User: I'm working with a nanobody of 117 residues against a LytTR family transcriptional regulator from Emticicia; the target sequence may be just one domain of it. Residues are numbered sequentially along each chain.
Target sequence: MKTIRISKKDISPQEILYLESQGNYTMVYLNGNRKTLSSRTLQIFEEKLKDYNFFRVNRSHIVNFAAIEWLSTSCKDMCILLKSAEQFSISRRRRKLLSNIKR
Starting nanobody: QVQLVESGGGLVQAGGSLRLSCAASGIILSDSLVAWYRQDPGKQRALVARILTTGKTQYDDSVKGRFTISRDNAKNTVHLQMNSLKPEDTAVYYCNAFNSETLSEYWGQGTQVTVSS

Here is the predicted structure of the unmutated complex.
């Protein structure tokens, strides 16, 4: 199982649920209610995770496609729900791009 | 063919109870987020309750403590137990299923719930 290095830890991408920008830092949320804070930006993580099934859903969040529970089909309140029950906004453009991702 | 069929609606007096059922064919509901929406005439459908694939449940604030969503995976069915019904709960109730692997959404045809005072 391949891992990536985050804050001196080797973490399997499959353990990552989503990432959230927190100012100059990125919080990496893991399964089992674990999290780790990184001094790297969300853009750096987008590149580190490009070969895995992760998607930038808004300015502040990258989500694991496998963690997605639901995507809004309503045009008024475009949002994404994770299996862990977190909910984030997603633009119509990014919702459409996500729908085109090959599984 | 995917079909969602709601049942259990009808007329009931305020304070009463109804149990709605959503039976599915062509999909496995345990692999889907299943939700109940309701719609007043001329309005958009509003979320009432949903049950995630993990079993976690979420409710609109107006129904918390009165409504309970549950799964019966053996029968490929989801239920909405509606207690302490109020006239403002009068609406058409729709079953909705969403499969995150295929990003596919399905709707039932709806069942009328009418709560008289």
How does the starting design sit on the target?

Model: It lies across two target strands, one with Glu69, Trp70 and Leu71, the other with Leu81 and Ala85, and reaches nearby loops and helices. Everything here, from the structures to how strongly each candidate binds, is a computer estimate, and none of it has been measured.

In the model, the binder's CDR1 residue Leu33 covers target Glu69 and Trp70. In CDR2, Leu52 lies against target Glu69, Leu81 and Ala85, Thr53 hydrogen-bonds to Glu69 through both backbone and side chain, Arg50 hydrogen-bonds to Gln87, Thr54 rests on Lys83 and Lys56 on Ala85. In CDR3, Phe98 covers Glu69, Trp70 and Leu71. Ser100 touches Glu69, and its side chain hydrogen-bonds to the backbone of Ile68. Glu101 forms a salt bridge with Arg103, Leu103 nestles among Phe65, Leu71 and Ser99, and Glu105 hydrogen-bonds to Thr73. This design is our first reference.

User: Take Leu33, over target Glu69 and Trp70, together with Ser100, which bonds to the Ile68 backbone. Is the L33M + S100R variant a stronger binder?

Model: No, it's predicted to be a weaker binder, so the reference stays. The model finds no placement it trusts for Met33 or Arg100, so no new contacts can be read. Arg100 may be unwelcome because it brings positive charge close to where Glu101 pairs with the target's own positive Arg103. The two changes came together, though, and can't be judged separately.

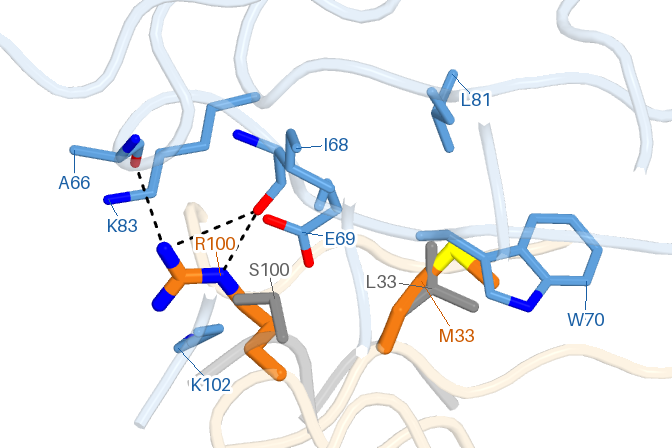
L33M + S100R in close-up, with the old side chains gray, the new ones orange and the target's residues blue, including Glu69, Trp70 and Lys102. Throughout, dashed lines are the polar contacts of just the one model drawn; the text counts only contacts that most of the models share.

User: Ser100 again, now with Lys56, whose chain lies on target Ala85. I'd be much obliged if you could tell me whether K56H + S100T improves the affinity of this binder for the target.

Model: No, predicted affinity drops, and by a wide margin. The reference is unchanged. Neither His56 nor Thr100 gets a reliable position, so there are no contacts to explain the fall. Ser to Thr is a small step chemically, which makes the size of the drop harder to account for, and the pair doesn't show which change is responsible.

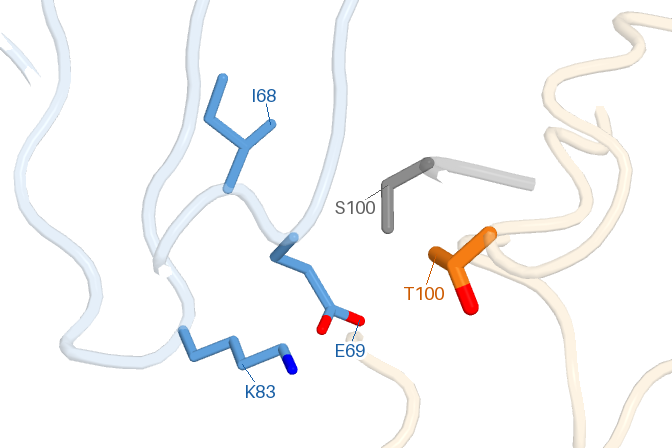
The S100T part of K56H + S100T, near target Ile68, Glu69 and Lys83.

User: What about Lys56 by itself, still resting on Ala85? If you have time, could you check for me whether K56I gives the target a stronger partner than the running best?

Model: Yes, a stronger partner by prediction, and a plain improvement, so K56I is carried forward as the new reference. Ile56 still lies against target Ala85, and nearby the side chain of binder Thr54 gains a hydrogen bond to the backbone of Lys83. A likely reason is that greasy Ile suits the small nonpolar Ala85 better than a charged Lys does.

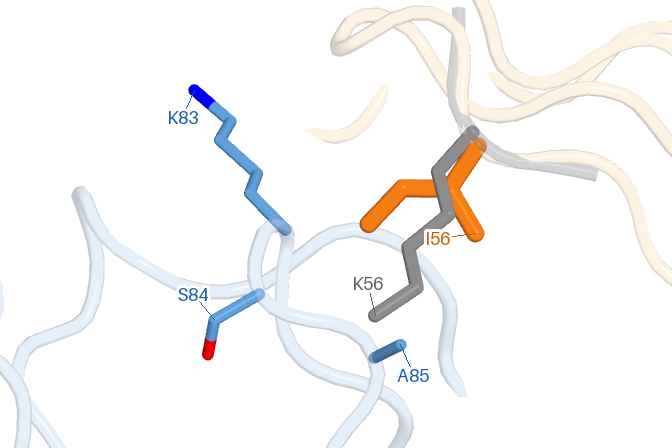
K56I in close-up, beside target Lys83, Ser84 and Ala85.

User: So Ile56 now covers Ala85. If we make I56A, do we lose affinity?

Model: Yes, affinity is predicted to fall a long way, and the reference keeps Ile56. Ala56 has no lasting contact with the target. The effect spreads to its neighbors: Leu52 no longer covers Lys83, and Thr54 loses its bond to the Lys83 backbone. Ala is nonpolar too, so the likely problem is size, with too little side chain left to reach the surface.

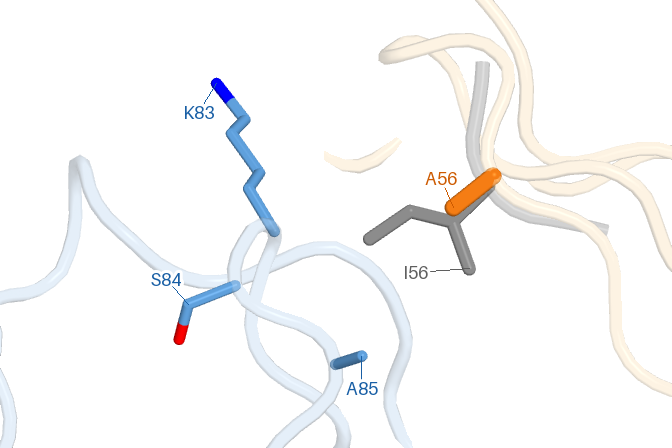
I56A in close-up, beside target Lys83, Ser84 and Ala85.

User: Back to CDR1, where Leu33 covers target Glu69 and Trp70. Is the L33A variant a stronger binder?

Model: No, it's a much weaker binder by prediction, and Leu33 stays in the reference. Ala33 still touches Glu69 but no longer Trp70, and Leu52 loses its packing on Leu81 and Lys83. Glu105 picks up a hydrogen bond and packing with Thr73, which evidently doesn't make up for it. The small Ala probably leaves the broad Trp70 ring poorly covered.

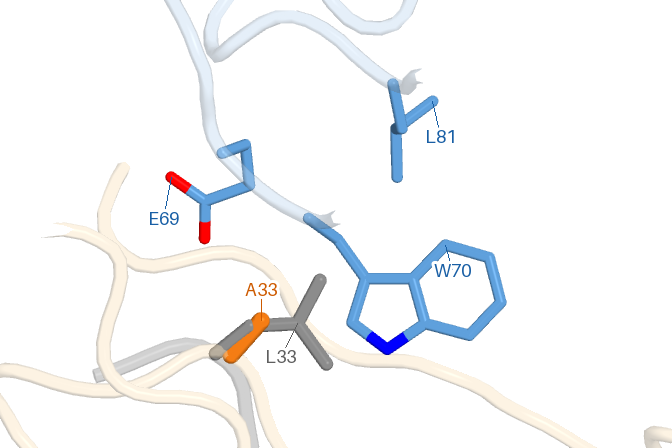
L33A in close-up, with target Glu69, Trp70 and Leu81.

User: In this reference, Glu101 only grazes target Lys83 and Lys102. I'd be much obliged if you could tell me whether E101D improves the affinity of this binder for the target.

Model: No, predicted affinity is steady. With nothing gained, the reference keeps Glu101. Asp101 makes no lasting contact with the target. That probably costs little because the original contacts were slight and the negative charge is retained.

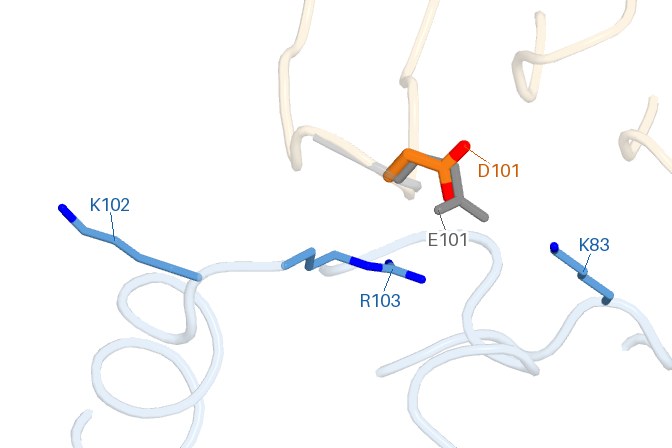
E101D in close-up, near target Lys83, Lys102 and Arg103.

User: Arg50, in CDR2, now makes only light contact with target Trp70, Leu81 and Gln87. If you have time, could you check for me whether R50Y gives the target a stronger partner than the running best?

Model: No, a far weaker one, according to the prediction, so Arg50 remains. The model can't place Tyr50 with any confidence. Arg50's light contacts are too few to explain such a large loss, and I'd leave the cause open.

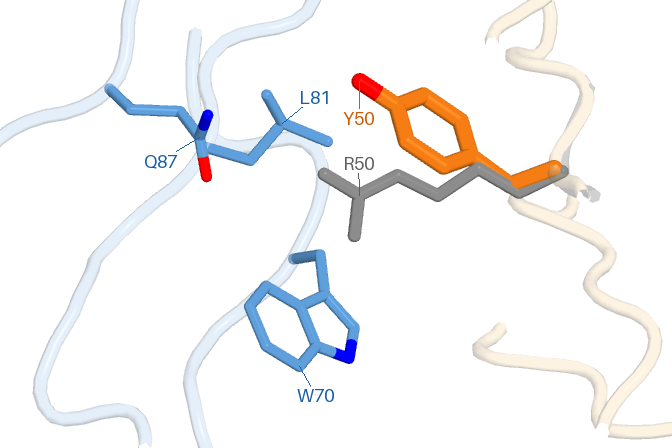
R50Y laid onto the reference's pose, near target Trp70, Leu81 and Gln87.

User: Now two Leu residues: Leu33 on Glu69 and Trp70, and Leu103 among target Phe65, Leu71 and Ser99. If we make L33F + L103V, do we lose affinity?

Model: Yes, predicted affinity falls, plainly though not drastically, and the reference is kept. Phe33 holds on to Glu69 and Trp70 and adds Leu81. Val103, however, only skims Phe65, Leu71 and Ser99, and Leu52 loses Lys83. The shorter Val may fill its spot less well, but with two changes at once that is only a suggestion.

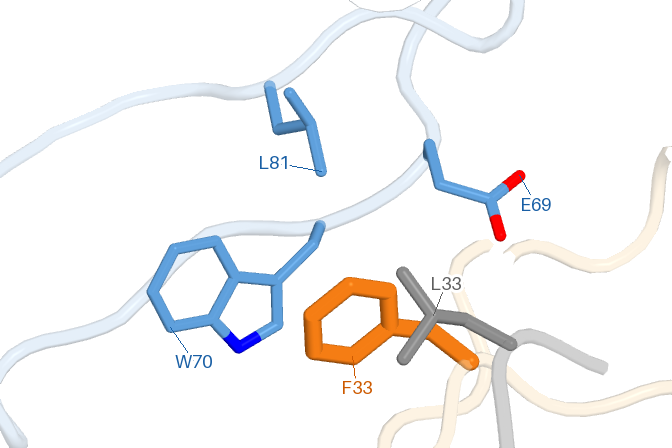
The L33F part of L33F + L103V, with target Glu69, Trp70 and Leu81.

User: Thr54 both lies on Lys83 and hydrogen-bonds to its backbone. Is the T54N variant a stronger binder?

Model: No, it's predicted to be a weaker binder, by a clear amount, so Thr54 stays. Asn54 keeps the hydrogen bond to the Lys83 backbone but loses the packing, and Leu52 also comes away from Lys83. Asn lacks Thr's methyl group, which probably makes it a poorer cover for the Lys83 chain.

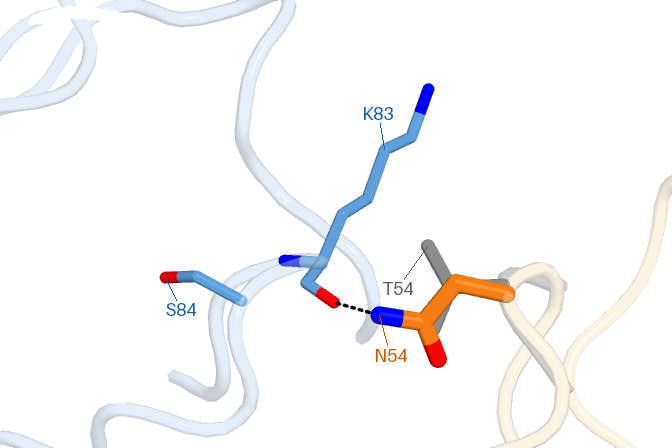
T54N in close-up, beside target Lys83 and Ser84.

User: Next, Leu52, which covers target Glu69, Leu81, Lys83 and Ala85, and Ser100, still touching Glu69 and bonded to the Ile68 backbone. I'd be much obliged if you could tell me whether L52F + S100W improves the affinity of this binder for the target.

Model: Yes, predicted affinity improves, again plainly, and both changes go into the new reference alongside Ile56. Phe52 covers the same four residues as Leu52 did. Trp100 spreads over Phe65, Ile68, Glu69, Leu71, Leu98 and Arg103; its side chain hydrogen-bonds to the Phe65 backbone, and its own backbone bonds to Arg103. In exchange, Phe98 gives up Glu69 and Leu71, and Leu103 gives up Leu71. The broad aromatic Trp probably buries more greasy surface than Ser could, although the pair doesn't isolate its share.

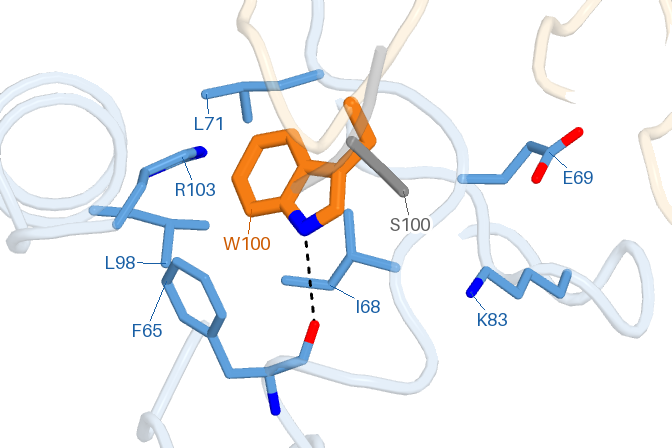
The S100W part of L52F + S100W, among target Phe65, Ile68, Glu69, Leu71, Leu98 and Arg103.

User: In this new reference Thr54 still packs against Lys83 and bonds to its backbone. If you have time, could you check for me whether T54E gives the target a stronger partner than the running best?

Model: No, a far weaker one is predicted, and Thr54 is retained. Glu54 has no dependable position in the model. Its negative charge might have been expected to attract positive Lys83, but any such benefit doesn't show. The longer, charged chain may simply not suit the spot that compact Thr fills.

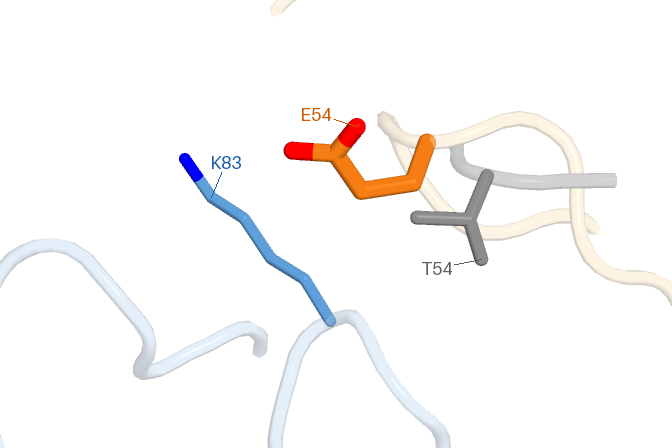
T54E in close-up, beside target Lys83.

User: Trp100 has its broad contacts from Phe65 to Arg103, and Leu103 now lies on target Ser99 and Arg103. If we make W100Y + L103S, do we lose affinity?

Model: Yes, affinity is expected to fall sharply, so neither change is kept. Tyr100 and Ser103 both lack a trustworthy placement. Tyr is aromatic but smaller than Trp, and Ser is small and polar where Leu was greasy, so lost nonpolar cover is a fair guess. The pair can't say which matters more.

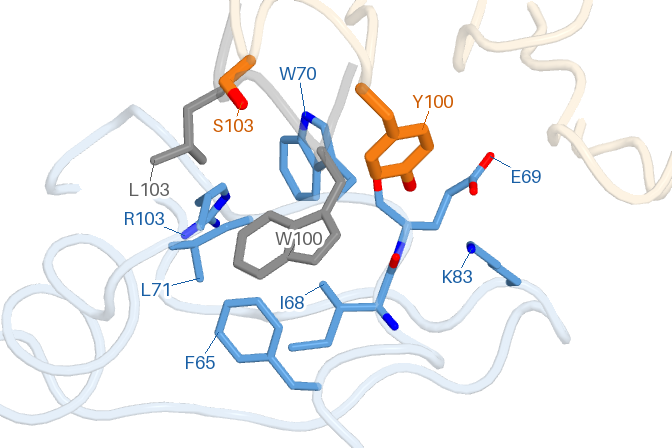
W100Y + L103S laid onto the reference's pose, near target Phe65, Ile68, Leu71 and Arg103.

User: T54N was tried before Phe52 and Trp100 were in place. Thr54 has the same packing and backbone bond on Lys83 now. Is the T54N variant a stronger binder in this setting?

Model: No, it's a much weaker binder by prediction, and the reference holds. The direction matches the earlier test, but the drop is larger. This time Asn54 can't be positioned with confidence, so the contacts don't show why the penalty grows. Poorer packing on Lys83 remains the simplest guess.

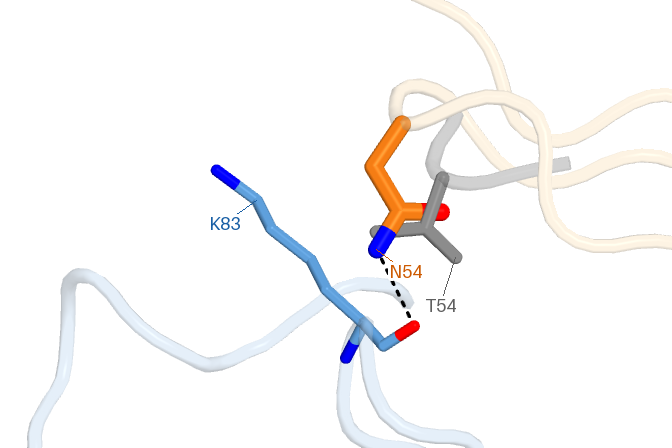
T54N in close-up in the later reference, beside target Lys83.

User: Leu33 is still on Glu69 and Trp70, while Ile56 now touches target Ser84 as well as Ala85. I'd be much obliged if you could tell me whether L33F + I56S improves the affinity of this binder for the target.

Model: No, predicted affinity drops heavily, and both original residues stay. Neither Phe33 nor Ser56 is placed reliably. Ser is short and polar, so losing Ile's greasy bulk is a plausible cause, in line with the large fall for I56A alone. The contribution of Phe33 remains unknown.

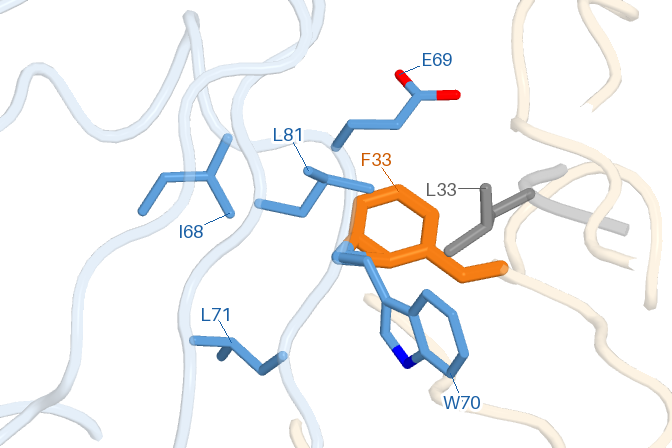
The L33F part of L33F + I56S, near target Glu69, Trp70, Leu71 and Leu81.

User: Let's isolate Trp100, with its contacts across Phe65, Ile68, Glu69, Leu71, Leu98 and Arg103. If you have time, could you check for me whether W100T gives the target a stronger partner than the running best?

Model: No, a far weaker one is predicted, so Trp100 stays. Thr100 has no position the model is sure of. Since this is the only change, the loss can be laid to position 100: Thr is probably too small to cover the surface that Trp does.

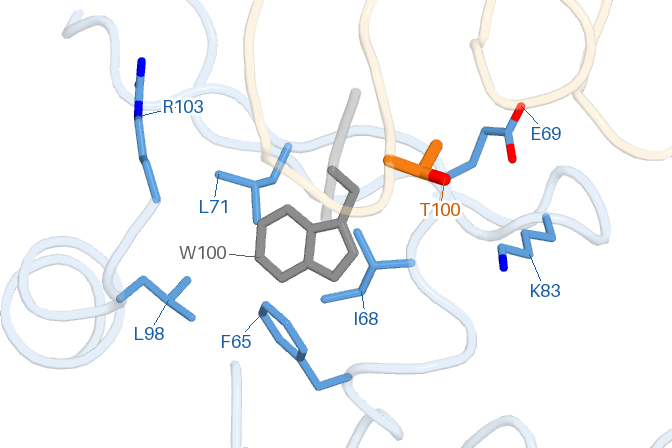
W100T in close-up, among target Phe65, Ile68, Glu69, Leu71, Leu98 and Arg103.

User: Glu105, late in CDR3, now only brushes target Thr73. If we make E105F, do we lose affinity?

Model: Yes, affinity is predicted to fall far, and the reference keeps Glu105. Phe105 can't be placed confidently. A bulky greasy ring may sit badly beside polar Thr73, but so slight an original contact doesn't account for the size of the loss.

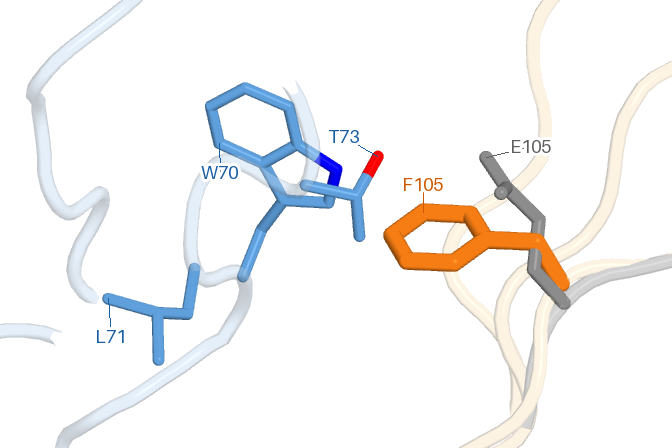
E105F laid onto the reference's pose, near target Trp70, Leu71 and Thr73.

User: Leu33 and Phe98 both lean on target Trp70, with Leu33 also touching Glu69. Is the L33I + F98Y variant a stronger binder?

Model: No, it's a far weaker binder in the prediction, and the reference is unchanged. No reliable position emerges for Ile33 or Tyr98. Both replacements are close relatives of the originals, so the contacts and simple chemistry leave the large drop unexplained, and the changes can't be separated.

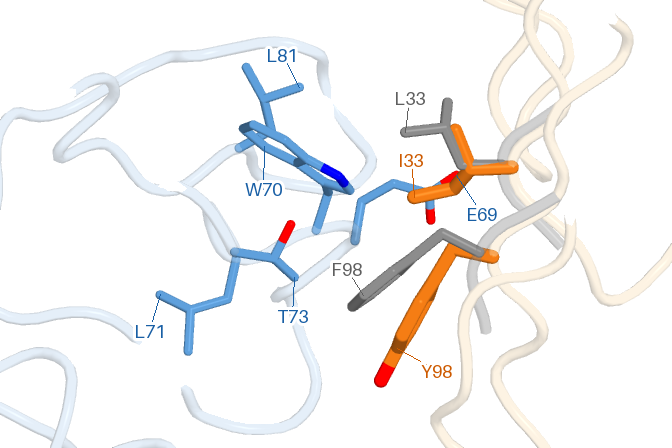
L33I + F98Y laid onto the reference's pose, near target Glu69, Trp70 and Leu81.

User: Then Phe98 on Trp70, along with Trp100 and its wide set of contacts. I'd be much obliged if you could tell me whether F98K + W100L improves the affinity of this binder for the target.

Model: No, predicted affinity drops by a large amount, so both aromatics stay. Lys98 still lies on Trp70, but Leu100 reaches only Ile68, Glu69 and Trp70. The whole binder shifts: Leu33 loses Trp70, Ile56 loses Ala85, and Glu101 loses a backbone hydrogen bond to Arg103. Leu is greasy but smaller than Trp, so it probably can't hold as much surface, though Lys98 may share the blame.

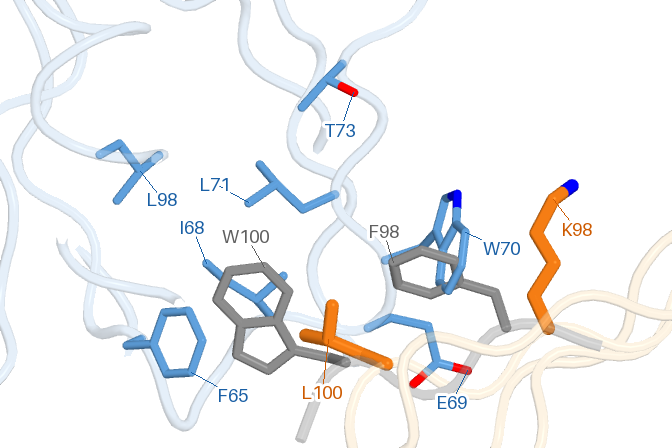
F98K + W100L in close-up, near target Phe65, Ile68, Glu69, Trp70, Leu71 and Leu98.

User: Which design stands at the end?

Model: The reference carrying K56I + L52F + S100W is the overall best. It is predicted to bind far better than the starting design, with moderate confidence in the modelled interface.
Final nanobody: QVQLVESGGGLVQAGGSLRLSCAASGIILSDSLVAWYRQDPGKQRALVARIFTTGITQYDDSVKGRFTISRDNAKNTVHLQMNSLKPEDTAVYYCNAFNWETLSEYWGQGTQVTVSS

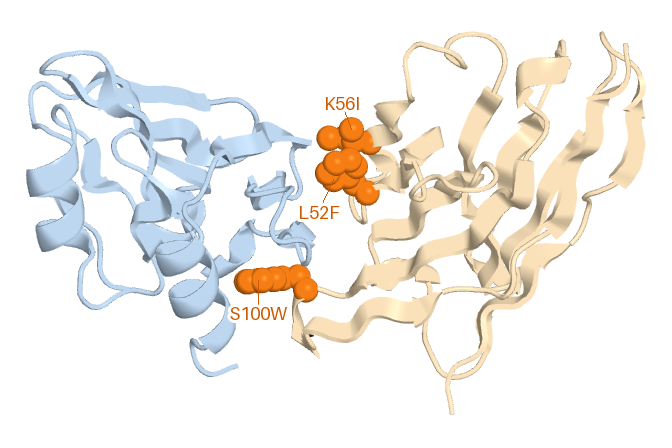
The whole final complex, with the target pale blue, the binder pale orange and the side chains that differ from the start, Phe52, Ile56 and Trp100, as orange spheres.

User: So what does this target want from a binder?

Model: The predictions favor greasy side chains over the two strands, backed by a few well-placed hydrogen bonds.

Position 100 carries much of the interface. A large aromatic Trp is favored there, covering the patch from Phe65 to Arg103. Thr alone loses heavily, and Tyr and Leu also fared badly, though each came with another change. Position 56 favors a nonpolar chain with some bulk against Ala85: Ile improves on Lys, while Ala is too small. Ser and His did poorly too, but only in pairs.

Position 33 favors Leu over Glu69 and Trp70. Ala clearly costs affinity in the model, while Met, Phe and Ile were tried only in losing pairs. Position 54 favors compact Thr, which both packs on Lys83 and bonds to its backbone; Asn and Glu each lose on their own. At position 52, Phe belongs to the best design, but its own contribution was never isolated.

Phe98 on Trp70 and Leu103 beside Ser99 and Arg103 are best left alone, with the caution that their replacements were always tested in company. Thr53, bonded to Glu69, was never varied. Arg50 and Glu105 are also worth keeping, since R50Y and E105F are predicted to cost a great deal even though the contacts don't say why. Position 101 is more forgiving, at least between Glu and Asp.

What to avoid, on these predictions, is shrinking the side chains at 33, 56 or 100, or trading Thr54 for a more polar or charged residue.